# Shaping a minibinder against an EthD family reductase

The target is a bacterial EthD family reductase.

Target sequence: MIRLSVLYPATEGARFDKDYYMANHIPLCREKLGDALRGVSVAFGVSGAAPGSPAPYVCIAHLDFDSVESFQQAFMGAAPALGADLKNYSDIQAVVQVSEVA

Starting binder sequence: DELRRLLRFYRRIERAFEEEREDYRRRRRRYFLEGDEEEAEEDARAFSFGRQIFFILLRLGLRRIRRVLRRQ

A model of the two together, with the target as the first chain:
Amino acid sequence: MIRLSVLYPATEGARFDKDYYMANHIPLCREKLGDALRGVSVAFGVSGAAPGSPAPYVCIAHLDFDSVESFQQAFMGAAPALGADLKNYSDIQAVVQVSEVA
Amino acid sequence: DELRRLLRFYRRIERAFEEEREDYRRRRRRYFLEGDEEEAEEDARAFSFGRQIFFILLRLGLRRIRRVLRRQ
């Protein structure tokens, strides 16, 4: 299983519209990625590990795919549309990573 | 065969990314001529996401090609 992780760093003054993200952006992901998208998880930051520290990320999303090829085929067509929706919920430059799920 | 298929797929990804870069350059020029700084910044962030994804897609493609070549 292949996981794309999209991490939105917590920065001073950053905007992240949680309601739009859940109501509009996540459904857009399901629409554009289709059946290739096997799983979606979204977590909003609550706290960092140090006492009193804020969460380093306001949002962490995981998108799961069966294989590298499934991920490549789905995202080659979808990446522009998903990127274009960013302005509707955030001004944060996301950090992205692909992982193998153990 | 598998190598030919992987190379064709890799080239498809490259062409798709080049098309997105060309579209981005056109939008950049238009924002500059119209003075739309806020829209240009928003678009740059959107393009940055897509660019990161395409780099990952290409890197993964090369890894698969290299694995096939090693088996030969």
């Amino acid at each position: 299983m292949i996981r794309l992780s999209v991490l939105y760093p917590a920065t001073e003054g950053a905007r992240f519209d949680k309601d739009y993200y859940m109501a509009n952006h996540i459904p857009l992901c399901r629409e554009k990625l289709g059946d290739a998208l096997r799983g979606v998880s979204v977590a909003f930051g609550v706290s960092g590990a140090a006492p009193g520290s804020p969460a380093p990320y306001v949002c962490i999303a995981h998108l799961d795919f069966d294989s590298v090829e499934s991920f490549q085929q789905a995202f080659m067509g979808a990446a522009p549309a998903l990127g274009a929706d960013l302005k509707n919920y955030s001004d944060i430059q996301a950090v992205v990573q692909v992982s193998e799920v153990a | 065969d598998e190598l030919r298929r992987l190379l064709r797929f890799y080239r498809r990804i490259e062409r798709a990314f080049e098309e997105e870069r060309e579209d981005y350059r056109r939008r950049r020029r238009r924002y500059f001529l119209e003075g739309d700084e806020e829209e240009a910044e928003e678009d740059a962030r959107a393009f940055s996401f897509g660019r990161q994804i395409f780099f990952i897609l290409l890197r993964l493609g090369l890894r698969r090609i290299r694995r096939v070549l090693r088996r030969q």

Nothing here is measured: every structure and every effect on binding is a model's prediction.

## Contacts along the two binder helices

Predicted affinity after p.Arg12Glu stands about level with that of the baseline, the best design so far, which at this step is the starting sequence. Arg12, in binder helix 1, lies against target Met76, and glutamate does the same. The contact survives a reversal of charge, so it probably uses the carbon stem of the side chain. Arg12 stays.

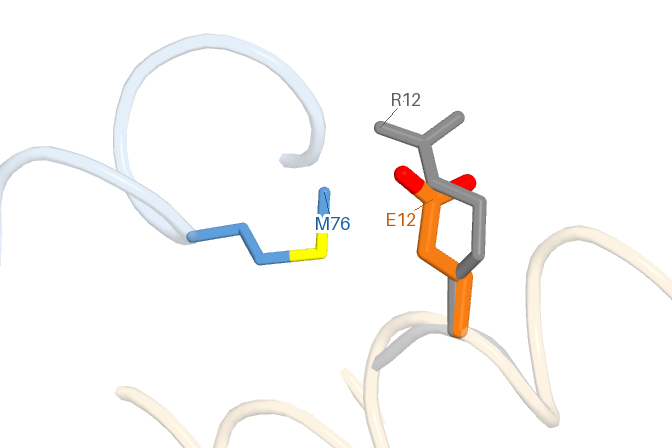
The p.Arg12Glu replacement beside target Met76, with the old side chain in gray, the new one in orange and the target in blue. Dashes in these pictures mark polar contacts in a single prediction; the description keeps to bonds found in a majority of the models.

The next step combines p.Arg5Ser, p.Ile53Val and p.Ile56Val, and the prediction is greatly reduced binding. In the baseline, binder Arg5 forms a salt bridge with target Glu69. On binder helix 2, Ile53 meets target Leu4, Phe75 and Ala79, while Ile56 meets target Phe71 and Val98. The variant cannot be placed reliably on the target. Shorter hydrophobic side chains and the missing charge could both contribute, and the set is dropped.

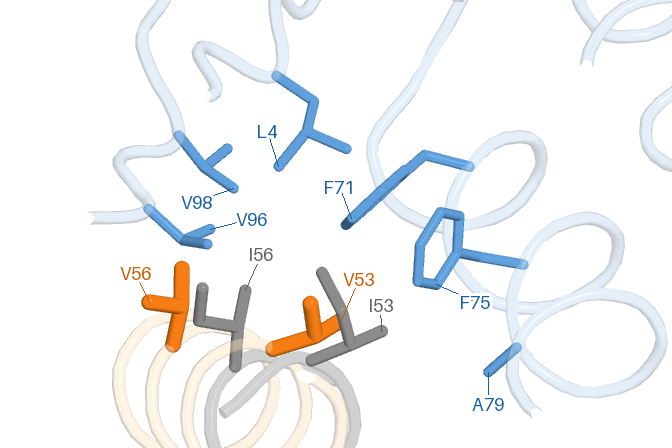
The p.Ile53Val and p.Ile56Val replacements with target Leu4, Phe71, Phe75, Ala79, Val96 and Val98.

With p.Gly35Glu, p.Ala46Ser and p.Leu57Ala, the modelled interaction is severely weakened, and no dependable complex emerges. Binder Gly35 is a loop residue without steady target contact, and Ala46 in helix 2 rests on target Gly83. Binder Leu57 touches target Phe71, Gln72, Phe75 and Met76. Its truncation is a plausible cause, but the three effects cannot be separated. None of the replacements is kept.

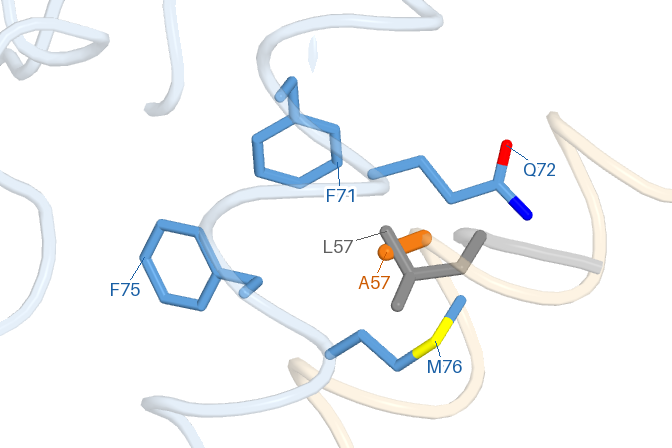
The p.Leu57Ala replacement among target Phe71, Gln72, Phe75 and Met76.

The replacement p.Ser48Tyr is expected to make the binder far less potent at binding. Ser48, in binder helix 2, hydrogen-bonds to Gln93 in a target loop, whereas tyrosine only leans against it. Binder Phe49 gains target Phe75, but binder Glu20, Phe49 and Ile53 lose target Pro80, Gly83 and Ala79, respectively. This suggests that the bulky ring shifts how the binder sits. Ser48 stays.

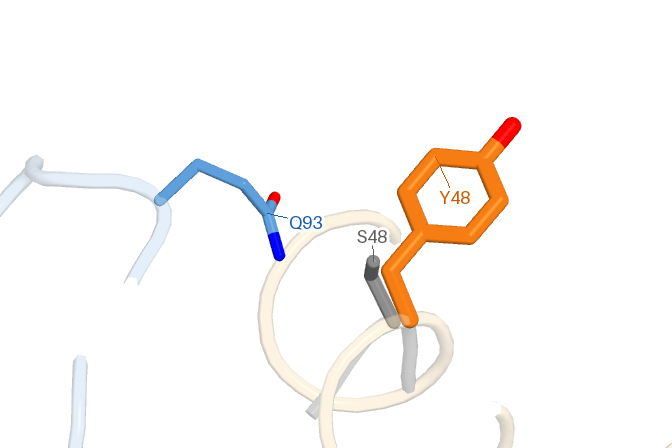
The p.Ser48Tyr replacement beside target Gln93.

## Around target Met76

Computed affinity after p.Leu57Met stands above that of the baseline. Like leucine, this helix 2 methionine contacts target Phe71, Gln72, Phe75 and Met76 and has a backbone hydrogen bond with Gln72. The unchanged partners do not explain the gain, although a flexible, unbranched side chain may settle among them more easily. Met57 joins the baseline.

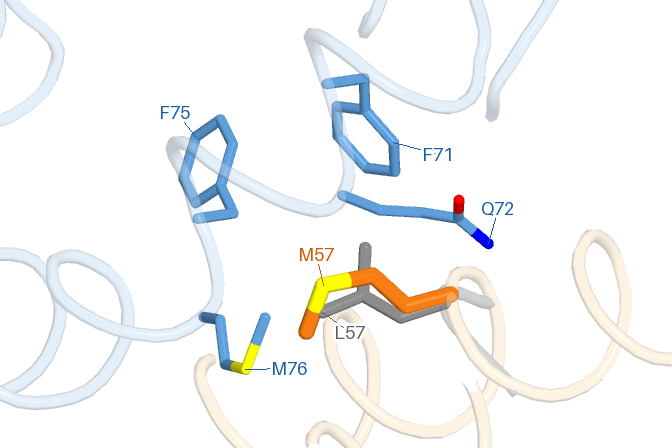
The p.Leu57Met replacement among target Phe71, Gln72, Phe75 and Met76.

For p.Arg12Ser, p.Ile13Thr and p.Ala16Lys together, the prediction is reduced binding. All three helix 1 positions face target Met76. Binder Ser12 now only grazes it, Thr13 keeps it but loses target Gln72, and Lys16 still touches it. Binder Phe54 also loses Met76. New contacts, from binder Phe49 to target Leu82 and a salt bridge from binder Arg64 to target Glu69, do not compensate. A thinner, more polar cover over the methionine may be the cost, and the baseline stands.

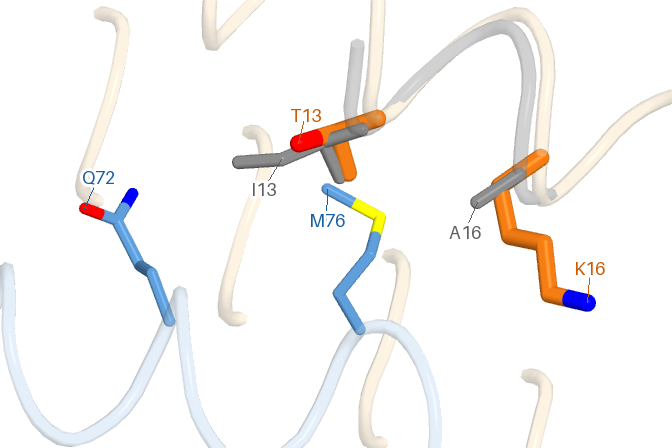
The p.Ile13Thr and p.Ala16Lys replacements with target Gln72 and Met76.

In the variant carrying p.Ala16Val, p.Glu20Asn and p.Phe54Ala, the modelled interaction is greatly weakened. In the baseline, binder Ala16 and Phe54 meet target Met76 from different helices, and binder Glu20 meets target Pro80. The variant has no trustworthy docked structure, so crowding by valine or loss of the aromatic ring remains a guess. The set is discarded.

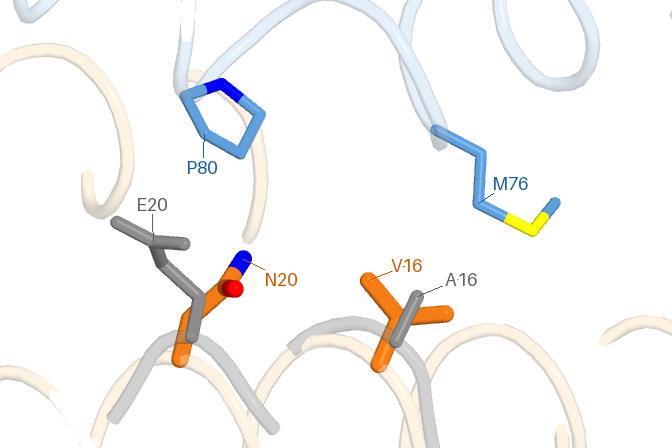
The p.Ala16Val and p.Glu20Asn replacements with target Met76 and Pro80.

## Opposite target Gly83 and Gln93

The replacement p.Ala46Val is predicted to leave the binder much less able to bind. Alanine in binder helix 2 rests on target Gly83. Valine keeps that contact and adds target Ala84, while binder Phe54 loses target Met76. Glycine has no side chain and lets helices approach closely, so a branched residue opposite it may wedge them apart. An added contact need not be a benefit, and Ala46 stays.

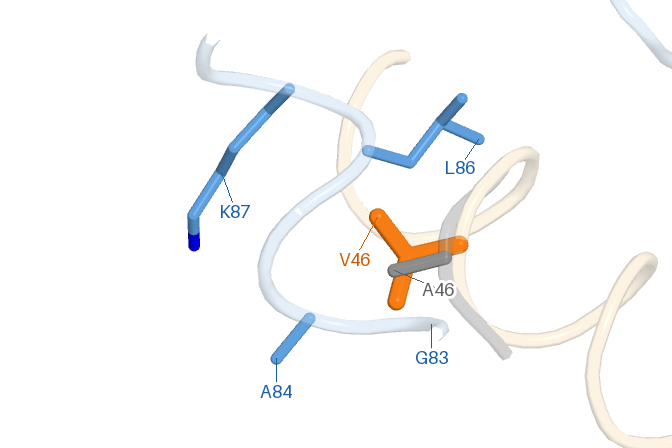
The p.Ala46Val replacement opposite target Gly83, Ala84, Leu86 and Lys87.

Predicted affinity after p.Ala46Gly is about level with the baseline. Binder Gly46 only brushes target Gly83 and Leu86, and binder Phe54 gains target Pro80. Taken with the valine result, this suggests that smallness matters more here than the contact made by alanine's methyl group. The baseline is unchanged.

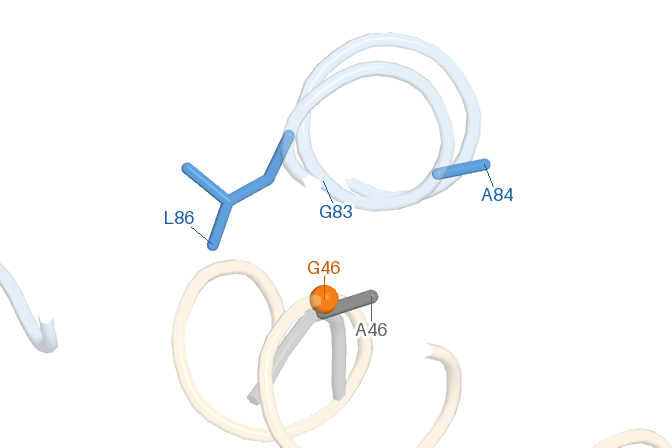
The p.Ala46Gly replacement opposite target Gly83, Ala84 and Leu86.

For p.Ser48Asn, the prediction is essentially no effect on binding. Asparagine preserves serine's hydrogen bond to target Gln93 and also lies against that residue, while binder Phe49 gains target Leu82. A compact amide appears to be an adequate substitute for the hydroxyl, but the baseline keeps serine.

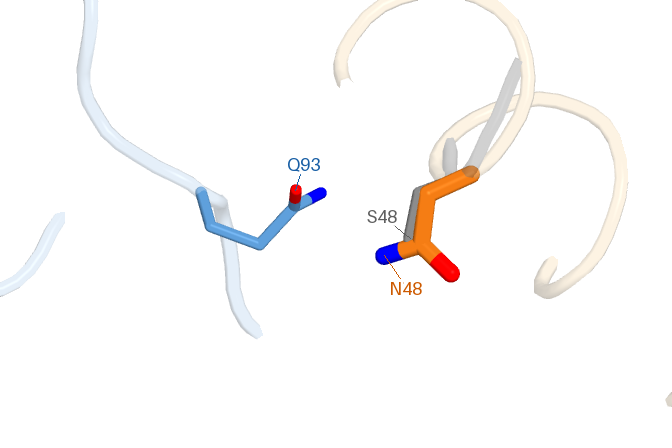
The p.Ser48Asn replacement beside target Gln93.

## The target helix at Gln72 and the strand at Val96

With p.Phe9Gln, p.Arg28Leu and p.Ala46Phe, the computed interaction is sharply weakened, and the binder's placement becomes uncertain. In helix 1 of the baseline, Phe9 spreads over target Glu69, Gln72, Gln73 and Met76, while Arg28 has no steady partner on the target. Removing one ring from a broad contact and putting another opposite target Gly83 could each do harm. The set is rejected.

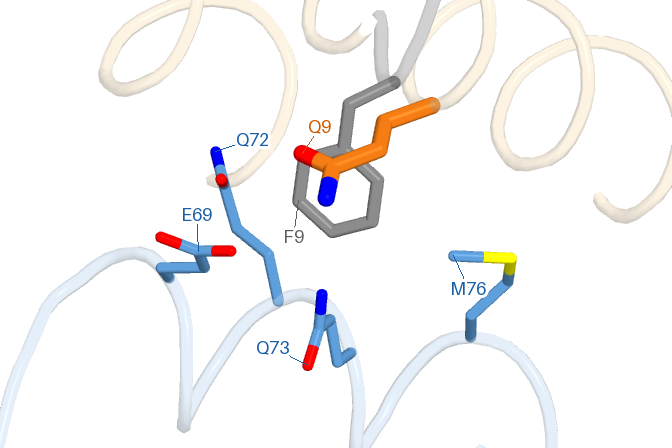
The p.Phe9Gln replacement with target Glu69, Gln72, Gln73 and Met76.

Together, p.Ser48Gln, p.Phe49Gln and p.Met57Trp are expected to make binding far weaker. These helix 2 changes lengthen the partner of target Gln93, remove the ring lying on target Gly83 and Val96, and enlarge the side chain facing target Phe71 and Phe75. Lost hydrophobic surface and crowding are both plausible, but there is no reliable complex to inspect. Nothing is carried forward.

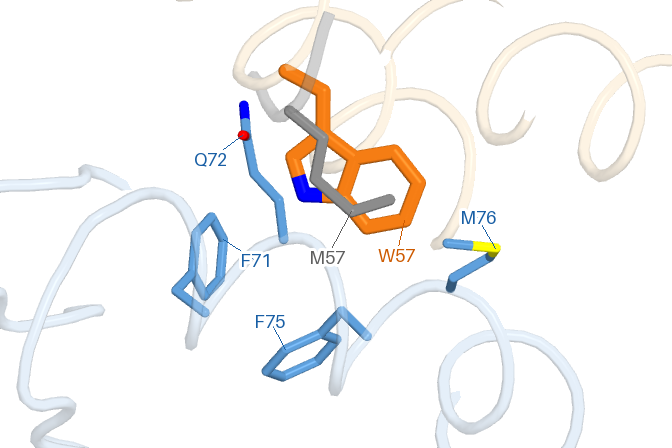
The p.Met57Trp replacement among target Phe71, Gln72, Phe75 and Met76.

Modelled affinity after p.Phe9Leu, p.Leu33Ala and p.Met57Ala stands roughly level with the baseline. Binder Leu9 keeps target Glu69 and Gln72 but gives up Gln73 and Met76, and binder position 33 has no steady target contact before or after. Binder Ala57 retains only the backbone hydrogen bond with target Gln72, while binder Arg64 gains target Val68. The contacts do not explain why so much lost packing is tolerated. The baseline stays.

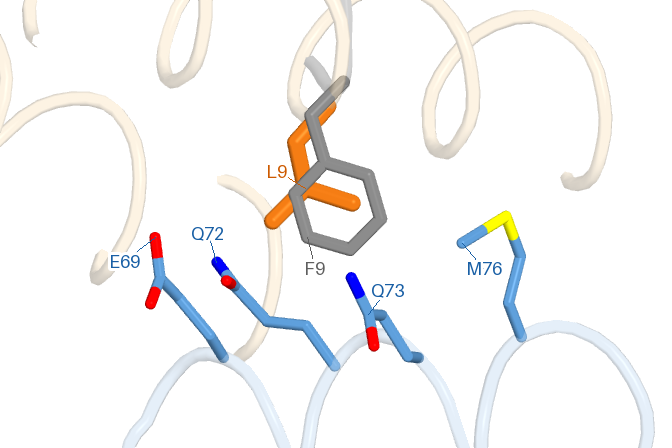
The p.Phe9Leu replacement with target Glu69, Gln72, Gln73 and Met76.

For p.Ala16Asn, p.Arg45Lys and p.Gln52Leu, the prediction is a large reduction in binding. The original binder residues touch target Met76, Asp91 and Val96, respectively. Leucine might seem a natural partner for valine, yet the variant has no credible bound arrangement, and no single replacement can be blamed. All three are dropped.

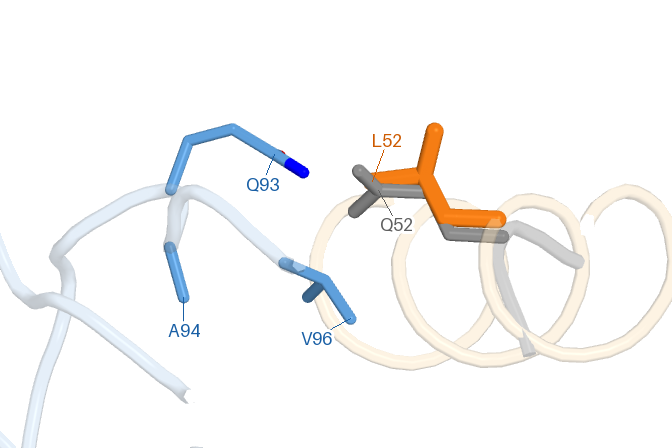
The p.Gln52Leu replacement near target Gln93, Ala94 and Val96.

With p.Met57Ala alone, the predicted interaction is greatly weakened. Alanine keeps its contact and backbone hydrogen bond with target Gln72 but no longer reaches Phe71, Phe75 or Met76. Binder Tyr10 gains a hydrogen bond to target Gln72, and binder Ile53 gains target Phe71. However, binder Arg5 loses its salt bridge, and binder Phe9 and Phe49 lose target Met76 and Gly83, respectively.

The interface seems to rearrange around the vacancy. Since the same truncation is tolerated alongside p.Phe9Leu and p.Leu33Ala, its cost appears to depend on the surrounding sequence. Met57 stays.

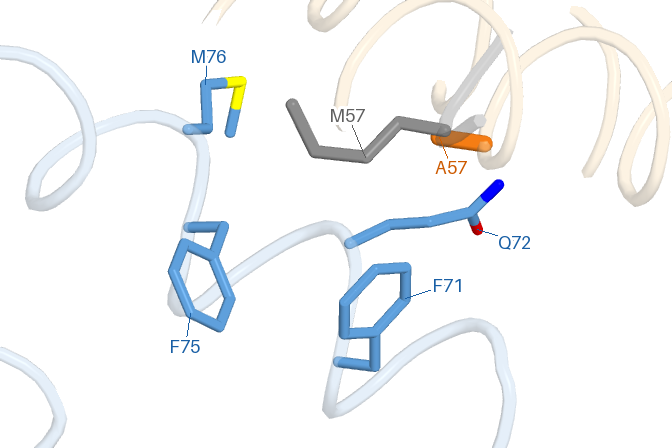
The p.Met57Ala replacement among target Phe71, Gln72, Phe75 and Met76.

## The first half of binder helix 2

The combination of p.Glu38Arg, p.Ala46Gly and p.Phe47Tyr is expected to leave the binder about equally potent at binding. Binder positions 38 and 47 make no lasting target contact in either form. Gly46 again trades alanine's contact for a light touch on target Gly83 and Leu86, while binder Phe49 gains target Leu82 and binder Phe54 gains target Pro80. The result resembles glycine alone, and the set is not adopted.

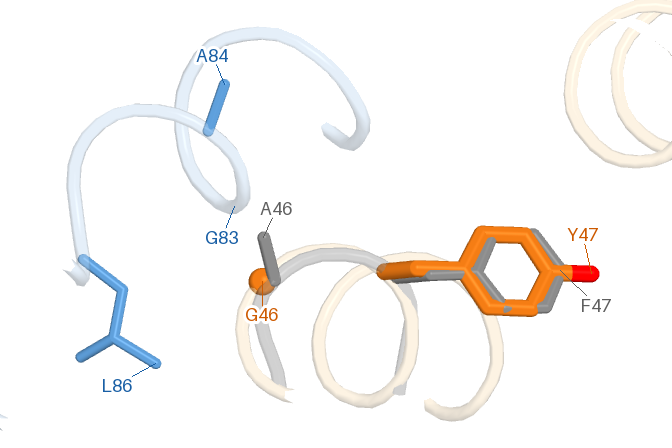
The p.Ala46Gly and p.Phe47Tyr replacements with target Gly83, Ala84 and Leu86.

Predicted affinity after p.Ala46Gly, p.Ser48Asn and p.Gly50Ala stands above that of the baseline. Binder Gly46 skims target Gly83 and Leu86, and Asn48 keeps the hydrogen bond to target Gln93. Binder Ala50 rests on target Ala79, which glycine scarcely reaches. Binder Phe49 adds target Leu82, and binder Phe54 exchanges target Met76 for Pro80.

The first two replacements are each neutral alone, which makes Ala50 a tempting explanation, since its methyl group could fill a gap and favors a helix. It is not tested alone, however, so the credit belongs to the combination. All three enter the baseline.

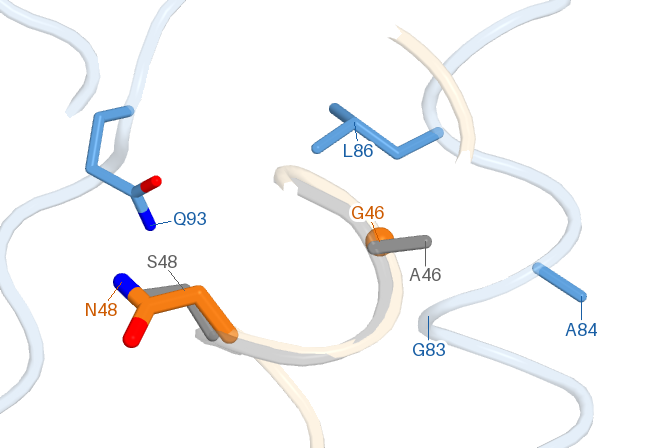
The p.Ala46Gly and p.Ser48Asn replacements with target Gly83, Ala84, Leu86 and Gln93.

For p.Asn48His, the prediction is little change in binding. Histidine stays against target Gln93 but lacks asparagine's hydrogen bond. That bond therefore seems dispensable in this baseline, and the earlier tyrosine result may owe more to bulk. Asn48 is retained.

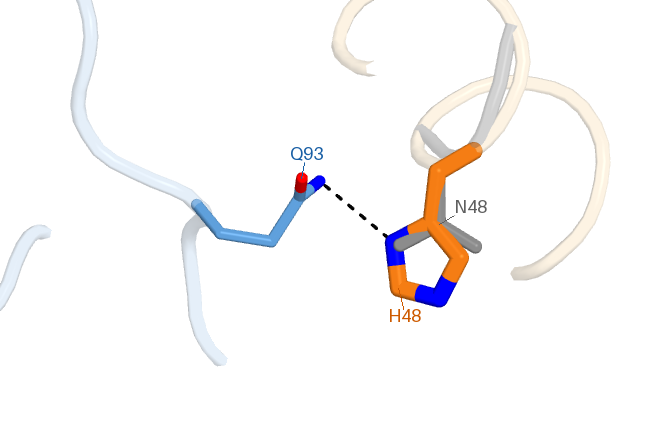
The p.Asn48His replacement beside target Gln93.

## The whole interface

The best design overall carries p.Ala46Gly, p.Ser48Asn, p.Gly50Ala and p.Leu57Met. It is predicted to bind better than the starting design, and its interface is modelled with confidence.

Final binder sequence: DELRRLLRFYRRIERAFEEEREDYRRRRRRYFLEGDEEEAEEDARGFNFARQIFFIMLRLGLRRIRRVLRRQ

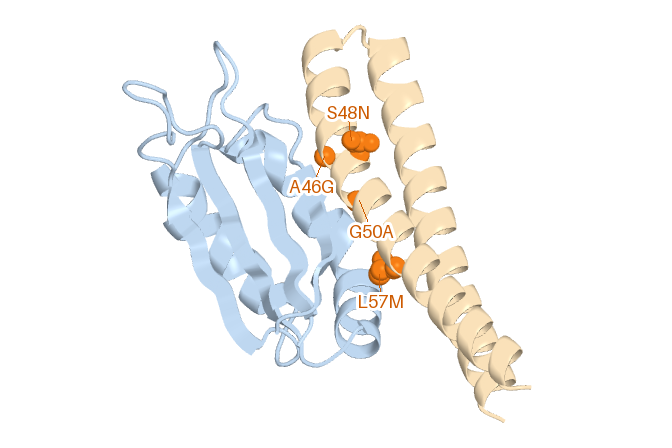
The final complex, with the target in pale blue, the binder in pale orange and the side chains that differ from the start as orange spheres.

The predictions favor a hydrophobic face on binder helix 2, where Phe49, Ile53, Ile56, Met57 and Leu60 cover target Phe71 and Phe75 and the strand residues Leu4, Val6, Val96 and Val98. The clearest evidence is at position 57, where methionine outperforms leucine. From binder helix 1, Phe9, Arg12, Ile13 and Ala16 surround target Met76, and Arg5 pairs with target Glu69. Position 12 accepts either charge, while support for most of the other positions comes only from contacts or grouped replacements.

Along the target helix from Ala79 to Gly83, the predictions favor small binder residues: glycine or alanine at 46, and alanine at 50 in company with Gly46 and Asn48. Opposite target Gln93, position 48 suits a modest polar side chain such as serine, asparagine or histidine. The predictions argue against valine at 46, tyrosine at 48 and alanine at 57 as a lone change, and, less certainly, against shrinking the other hydrophobic contacts or making them polar.